Shaping a minibinder for a bis(5'-nucleosyl)-tetraphosphatase

How does a small protein hold a surface that mixes oily side chains, charges and exposed backbone? It has to cover the nonpolar parts while finding new partners for the polar groups it cuts off from water. That is the problem at this site on an asymmetrical bis(5'-nucleosyl)-tetraphosphatase from unclassified Eubacteriales.

The target sequence: MKYEKSCGAVIYRHNEDKIEYLLVFNKKAGANGHWGFPKGHKEGTENEYETAQREIFEEIGISVVFCGNTRAVTTYSPKEGIKKDAVYFLATPKSGQEIKLQHSEIAEYSWCSPEKARILLTYDAPVLDKIEKSM

The starting binder, 92 residues long: QTVRSYPDKPKPYREAVLEFVRRLTRDLRVEVEVVLMAEDFKSAGPGEVLAIVKVYNERGEAVSAIQRYVGPELEEVREVVREAVEEVRRRQ

Folding the sequences together gives this model.
């Protein structure tokens, strides 16, 4: 059994008093991609927040402000013999930024209503439930 | 077992997908959710929609999930369902 950890963020904004969450479409070699929250693998001696900030900047070109101490984890098996923790922090984007995608990994993004986000999310849907309870 | 589409597919289409899901999972203790979503996705080819197939165990946990852009033919959706269910079988 191998163990993996990724860190990212549930990034939200208000659009005319409605909450929207930022989702990205991750490319995969082969047949399938997936919509999810931006995240990536921990590197070196980074803590979880450092990993989340770095991956968000690399993938979508923005910096975020983490909101309080809100942290959620989902654990799943992406394939046989691997256990993965995906750790997410609640965040808002810093003002005055444009999203610039890392096209080698991210094909597109969408600011999604909570309903649309829950439809698009697969293994990470419980994270949104946990995060919304703390908001 | 559920089949949802945005916008709605004709009833015979949805029923055919549902029947296929039930046939494939008759001997399994799972719930399968199929969603077909048409939006202006950049990654979709002409006439394609996003197919999202999730398989849940008896505890309500997702144990398999596949997303794929598919065209209008029923067999394309059936293939996504088949792959998701086969992943569950390989893990048992």
């Amino acid at each position: 059994m191998k163990y993996e950890k990724s860190c990212g963020a549930v990034i939200y904004r208000h659009n005319e008093d409605k909450i929207e969450y930022l989702l990205v479409f991750n490319k995969k070699a082969g047949a399938n991609g997936h919509w999810g929250f931006p995240k990536g693998h921990k590197e070196g001696t980074e803590n979880e927040y450092e990993t989340a900030q770095r991956e968000i900047f690399e993938e979508i070109g923005i910096s975020v402000v983490f909101c309080g101490n809100t942290r959620a984890v989902t654990t799943y098996s992406p394939k046989e013999g691997i256990k993965k923790d995906a750790v997410y922090f609640l965040a808002t984007p810093k003002s005055g930024q444009e999203i610039k995608l890392q096209h080698s990994e991210i094909a597109e993004y969408s600011w999604c209503s909570p309903e649309k986000a829950r439809i698009l999310l697969t293994y990470d849907a419980p994270v949104l439930d946990k995060i919304e309870k703390s908001m | 077992q559920t089949v949802r589409s945005y916008p709605d597919k004709p009833k015979p289409y949805r029923e055919a997908v549902l029947e296929f899901v039930r046939r494939l999972t008759r001997d399994l203790r799972v719930e399968v959710e199929v969603v077909l979503m048409a939006e202006d996705f950049k990654s979709a080819g002409p006439g394609e929609v996003l197919a999202i197939v999730k398989v849940y165990n008896e505890r309500g946990e997702a144990v398999s999930a596949i997303q794929r852009y598919v065209g209008p033919e029923l067999e394309e959706v059936r293939e996504v369902v088949r792959e998701a269910v086969e992943e569950v079988r390989r893990r048992q």

The structures and binding effects that follow may be believable, but all are computed and none is measured. Each variant is made from, and compared with, the best design so far, called the reference.

Q: What does S43N do in a binder loop?

A: It comes out behind in the prediction. Ser43 rests against the target's Phe25 and hydrogen bonds to the target's Glu108 through both side chain and backbone. Asn43 keeps the Phe25 contact but loses both bonds, suggesting that the longer amide fits poorly where a small hydroxyl reaches the carboxylate.

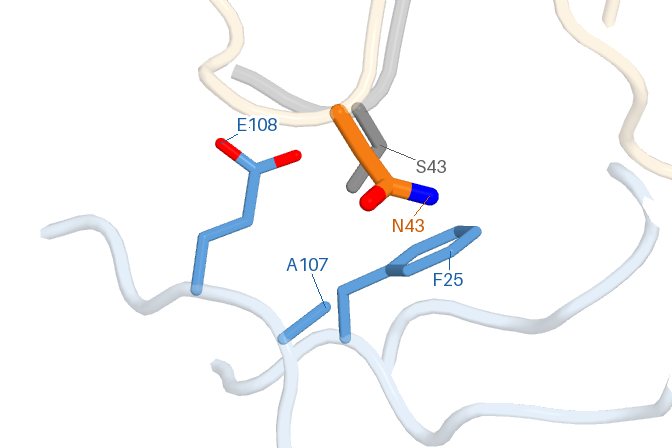
S43N beside the target's Phe25, Ala107 and Glu108, with the old side chain gray, the new one orange and target residues blue. These views use one predicted model apiece and draw its polar contacts as dashes; the description keeps to bonds found in a majority of the models.

Q: How does F20Y/A62P/S64H/G71L fare, spread over a helix, a strand and loops?

A: Predicted affinity increases, and this variant becomes the reference. Pro62 lies against the target's Tyr123 as alanine did, His64 only grazes it, and positions 20 and 71 make no lasting target contact. The backbone hydrogen bond to Tyr123 passes from the binder's Ala65 to its Val63, and the binder's Tyr69 gains a bond to the target's Trp35. Proline may stiffen its loop, but no single substitution can be credited.

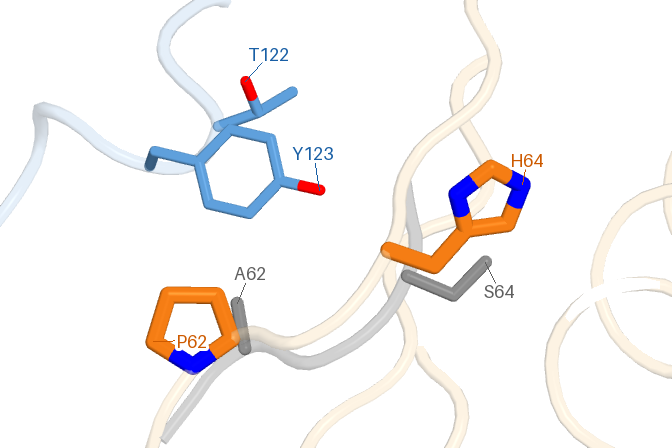
A62P and S64H near the target's Thr122 and Tyr123.

Q: What about L18A, in the binder's first helix?

A: The prediction is essentially level, and the reference stays. Neither leucine nor alanine holds a contact with the target, so the trimming removes nothing from the interface.

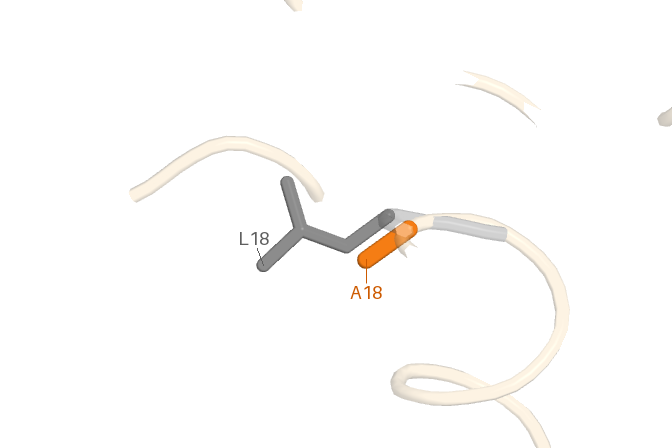
L18A, with no target residue near enough to draw.

Q: How does a binder loop take F41E?

A: Predicted affinity decreases. Phe41 packs against the target's Trp35, whereas Glu41 forms a hydrogen bond to the target's Ser110 and a salt bridge to its Lys116. Meanwhile the binder's Lys42 and Ser43 lose their hydrogen bonds to the target's Glu108. The new polar pairs apparently cannot repay the lost aromatic packing and loop bonds.

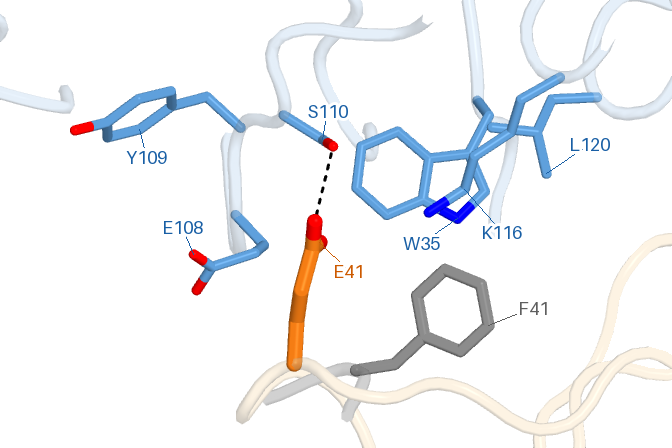
F41E among the target's Trp35, Glu108, Ser110 and Lys116.

Q: What follows from A65S, on the binder's fourth strand?

A: Predicted affinity holds about steady, so alanine stays. Ser65 still touches the target's Thr122 and adds a hydrogen bond to it, while the binder's Gln67 loses its packing on the target's Trp35. A hydroxyl gives up bonds to water to make such a bond, which may leave little profit.

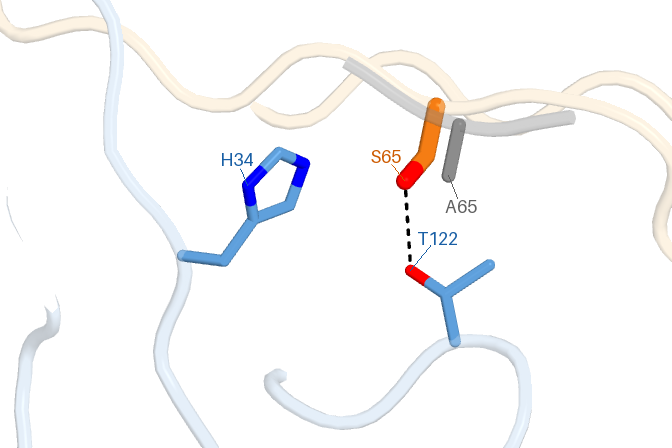
A65S beside the target's His34 and Thr122.

Q: What happens with F41E/K42Y/L50E/Y69I?

A: It comes out far behind in the prediction, with no dependable binding arrangement. In the reference, the binder's Phe41, Leu50 and Tyr69 all meet the target's Trp35, Leu50 only lightly, and its Lys42 lies against the target's Glu108. Putting two acids near that tryptophan may be costly. F41E is already unfavorable alone, but the shares of the other substitutions are unknown.

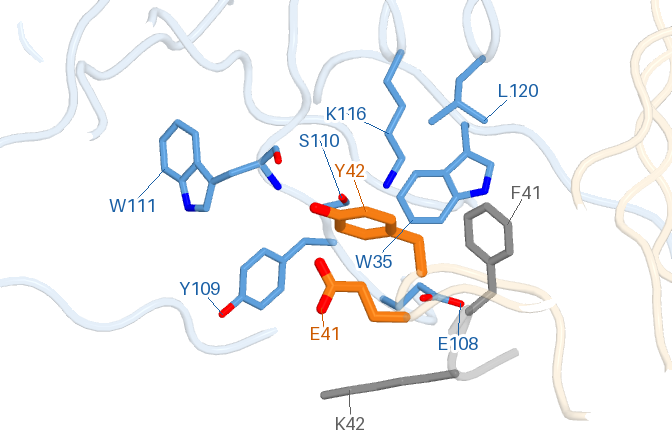
K42Y and F41E laid onto the earlier design's pose, near the target's Trp35, Glu108 and Lys116.

Q: What is the effect of I52W, on the third strand?

A: Predicted affinity decreases sharply. Ile52 packs against the target's Ile119 and Leu120. Trp52 keeps Ile119 but trades Leu120 for Leu121 and Thr122, and the binder's Lys54 and Val63 lose hydrogen bonds to the target's Leu121 and Tyr123, respectively. Although contacts appear elsewhere, the large ring seems to disturb a fit that suits a compact aliphatic side chain.

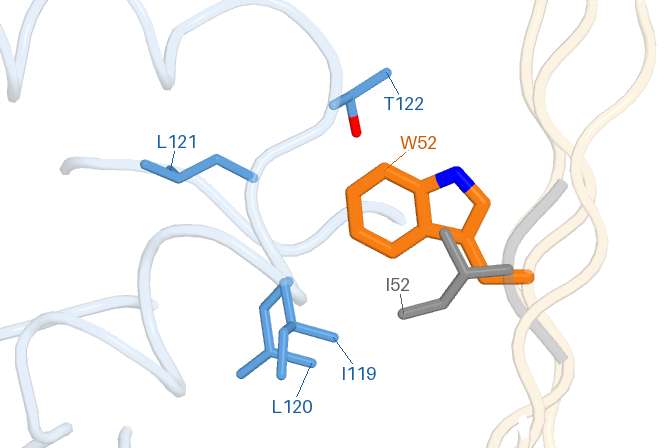
I52W against the target's Ile119, Leu120, Leu121 and Thr122.

Q: And R90A, in the second helix?

A: The prediction hardly moves, and the reference is kept. Arg90 only brushes the target's Glu80, and alanine has no stable contact. Opposite charges this loosely associated probably contribute little.

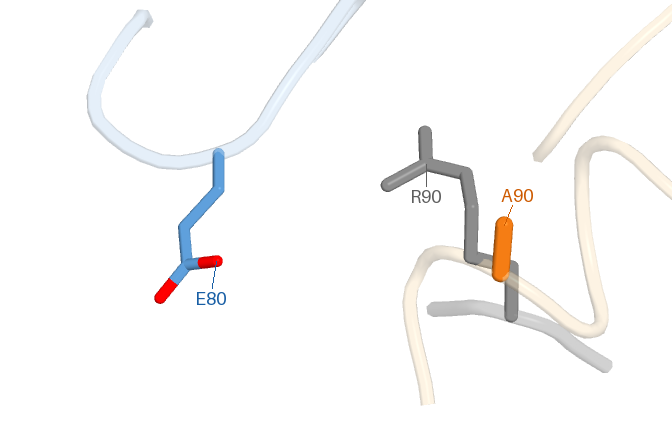
R90A near the target's Glu80.

Q: What does K54R do on the third strand?

A: It comes out ahead in the prediction and becomes the reference. Lys54 hydrogen bonds to the backbone of the target's Arg118 and Leu121, whereas Arg54 reaches the backbone of Ile119, Leu121 and Thr122. Its broad guanidinium group can donate several bonds at once, which plausibly suits the carbonyls exposed where this target helix ends. The binder's Met37 and Phe41 also gain packing on the target's Leu120, though some other contacts lapse, including that of the binder's Ser43 with the target's Phe25.

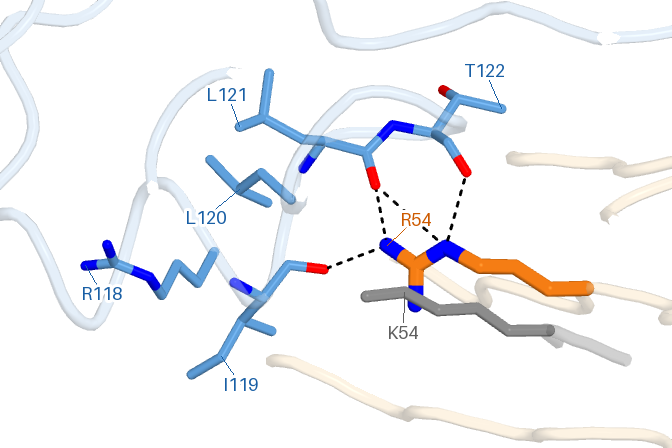
K54R beside the target's stretch from Arg118 to Thr122.

Q: How does Y6D fare on the first strand?

A: Predicted affinity decreases. Tyr6 covers the target's Ile119, while Asp6 makes no lasting contact, and the binder's Gln67 comes off the target's His34. A short, charged side chain is presumably a poor replacement for a ring over this nonpolar surface.

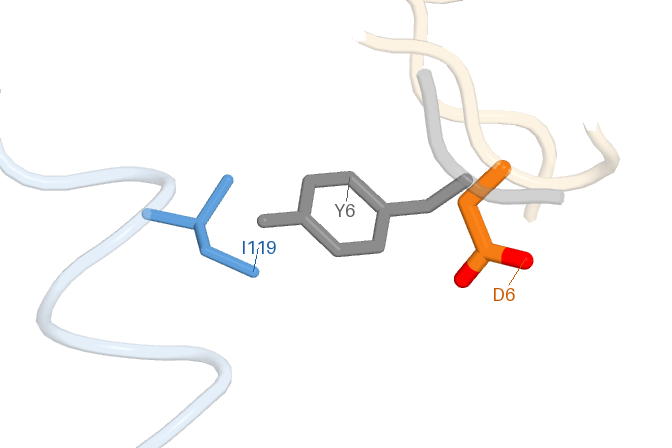
Y6D near the target's Ile119.

Q: What comes of A65R, back on the fourth strand?

A: The variant falls far behind in the prediction, and no reliable complex emerges. In this reference, Ala65 lies against the target's Tyr123 and makes backbone hydrogen bonds with it and with the target's His34. Since serine is tolerated in an earlier reference, the likely trouble is arginine's bulk or charge where the chains come so close.

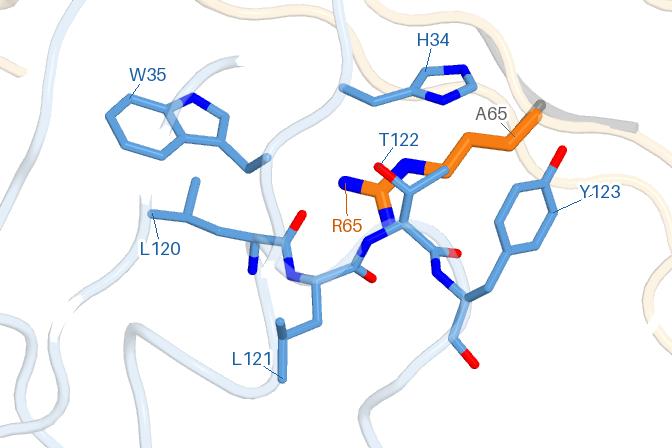
A65R laid onto the earlier design's pose, near the target's His34, Thr122 and Tyr123.

Q: What does M37F change, on the second strand?

A: Predicted affinity is about the same, and methionine stays. Both side chains pack against the target's Lys116, Ile119 and Leu120, and the variant adds a hydrogen bond from the binder's Tyr69 to the target's Trp35. Position 37 seems to accept either a flexible nonpolar chain or a ring.

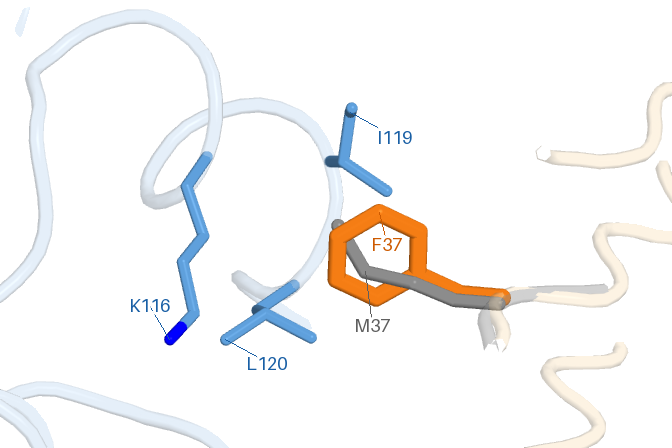
M37F against the target's Lys116, Ile119 and Leu120.

Q: What does L18A do now that the reference carries K54R?

A: It comes out ahead in the prediction and is carried forward as the reference. Position 18 still has no steady target contact. Elsewhere, the binder's Leu50 settles against the target's Trp35, and its Arg54 gains a bond to the backbone of the target's Leu120 and shifts its Thr122 bond from backbone to side chain. The binder's Met37 and Phe41 leave Leu120. A subtle repacking is possible, but the contacts do not explain why this substitution is neutral earlier and helpful here.

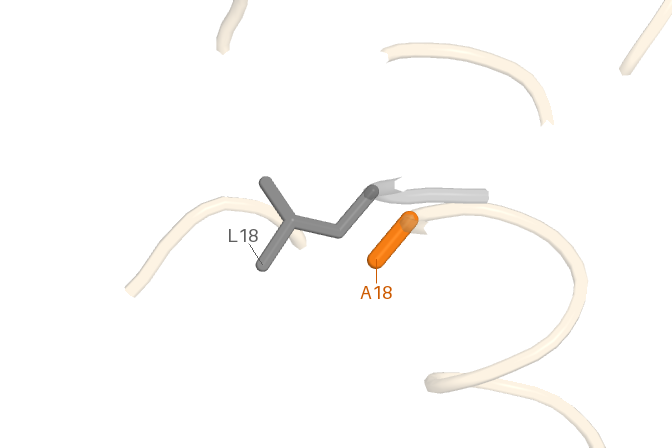
L18A in the later design, with no target residue close enough to show.

Q: Where does Y6I/S43R/P62M/Y69I land?

A: Far behind in the prediction, without a trustworthy bound structure. The reference has Tyr6 on the target's Ile119, Ser43 bonded to the target's Glu108, and Pro62 on the target's Thr122 and Tyr123. Its Tyr69 packs on the target's Phe25 and bonds to Trp35 and Glu108. Isoleucine cannot supply those side-chain bonds, and both variants containing Y69I fare badly, but neither isolates it.

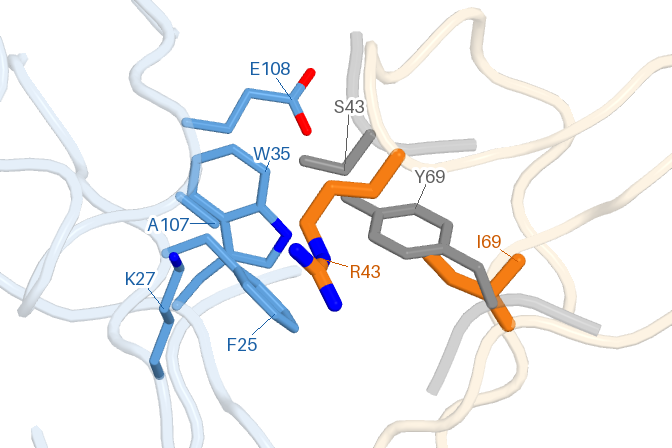
S43R and Y69I near the target's Phe25, Trp35 and Glu108.

Q: What is the result of E39P, in the loop after the second strand?

A: Predicted affinity decreases. Glu39 lies along the target's Lys116 and forms a salt bridge with it, and proline does neither. The binder's Asp40 takes over the bridge, but its Leu50 leaves the target's Trp35 and its Tyr69 loses the bond to the target's Glu108. Proline may reshape the loop at a cost the replacement bridge cannot cover.

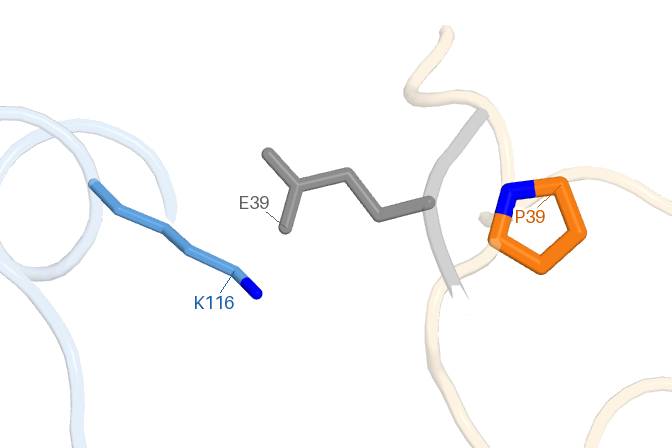
E39P beside the target's Lys116.

Q: How about R68H, on the fourth strand?

A: Predicted affinity decreases steeply, and the binder finds no convincing placement. Arg68 rests on the target's Ala31 and hydrogen bonds to its Asn32. Histidine can form hydrogen bonds too, but being shorter and mostly uncharged, it may be unable to reproduce this contact.

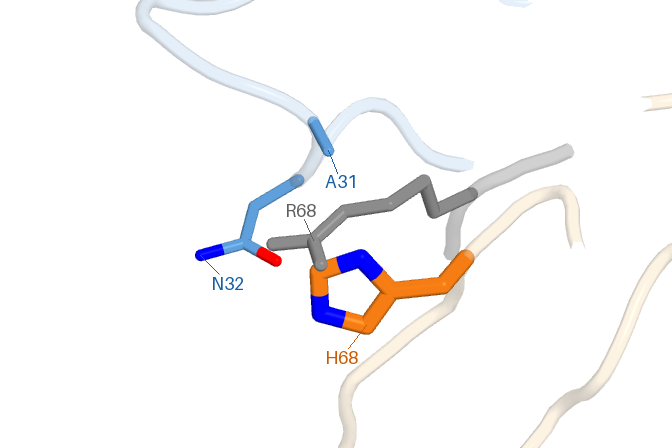
R68H near the target's Ala31 and Asn32.

Q: And R68V, at the same position?

A: It comes out far behind in the prediction, again with the binding arrangement uncertain. Valine suits a strand but has neither arginine's reach toward the target's Ala31 nor a side-chain donor for its Asn32. Together, the two variants suggest a need for a long hydrogen-bonding side chain.

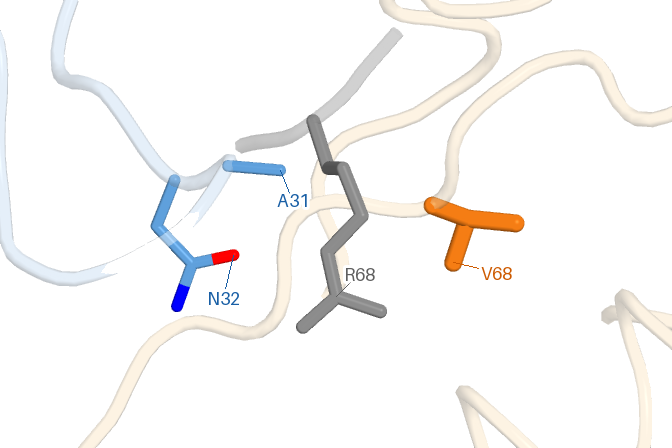
R68V laid onto the earlier design's pose, near the target's Ala31 and Asn32.

Q: What does L50I do on the third strand?

A: It comes out behind in the prediction. Leu50 packs against the target's Trp35, whereas Ile50 only skims Phe25, Trp35 and Leu120. Despite some new packing elsewhere, the binder's Arg54 loses its bond to the target's Leu120 backbone and its Pro62 leaves the target's Thr122. The two isomers are equal in size, so the position of the branch probably matters.

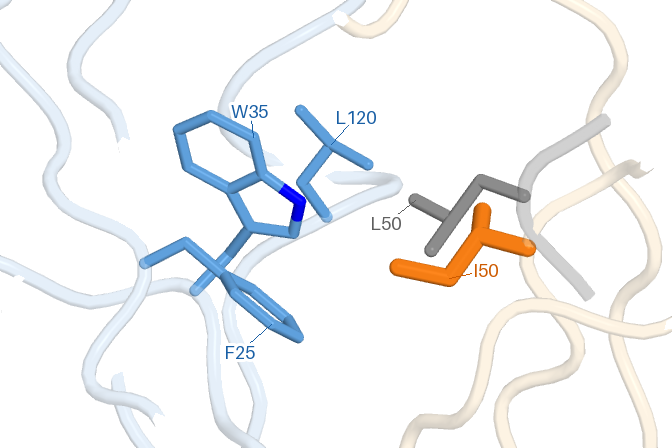
L50I near the target's Phe25, Trp35 and Leu120.

The best design overall carries L18A/F20Y/K54R/A62P/S64H/G71L. It comes out far ahead of the start in the prediction, with a confidently modelled interface.

Its sequence: QTVRSYPDKPKPYREAVAEYVRRLTRDLRVEVEVVLMAEDFKSAGPGEVLAIVRVYNERGEPVHAIQRYVLPELEEVREVVREAVEEVRRRQ

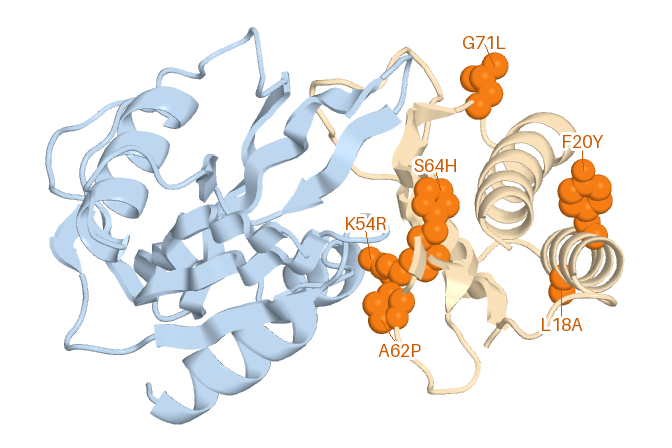
The final complex, with the target pale blue, the binder pale orange and side chains that differ from the start as orange spheres.

What does this target want from a binder? The predictions favor well-fitted nonpolar cover: the binder's Tyr6 and either methionine or phenylalanine at 37 over the target's Ile119, compact Ile52 on the target's Leu120, and Phe41 and Leu50 on the target's Trp35.

Around that cover, they favor precisely placed polar groups. The binder's Arg54 bonds to the target backbone from Ile119 to Leu121, its Arg68 reaches the target's Asn32, its small Ser43 meets the target's Glu108, and its Glu39 pairs with the target's Lys116. The binder's Gln67 bonds to the target backbone, and its Tyr69 links the target's Phe25, Trp35 and Glu108, though neither is tested alone. Binder position 65 does best with something small, such as alanine or serine.

The predictions disfavor acids in place of the binder's rings at 6 and 41, bulk at 52 or 65, asparagine at 43, proline at 39, isoleucine at 50, and histidine or valine at 68.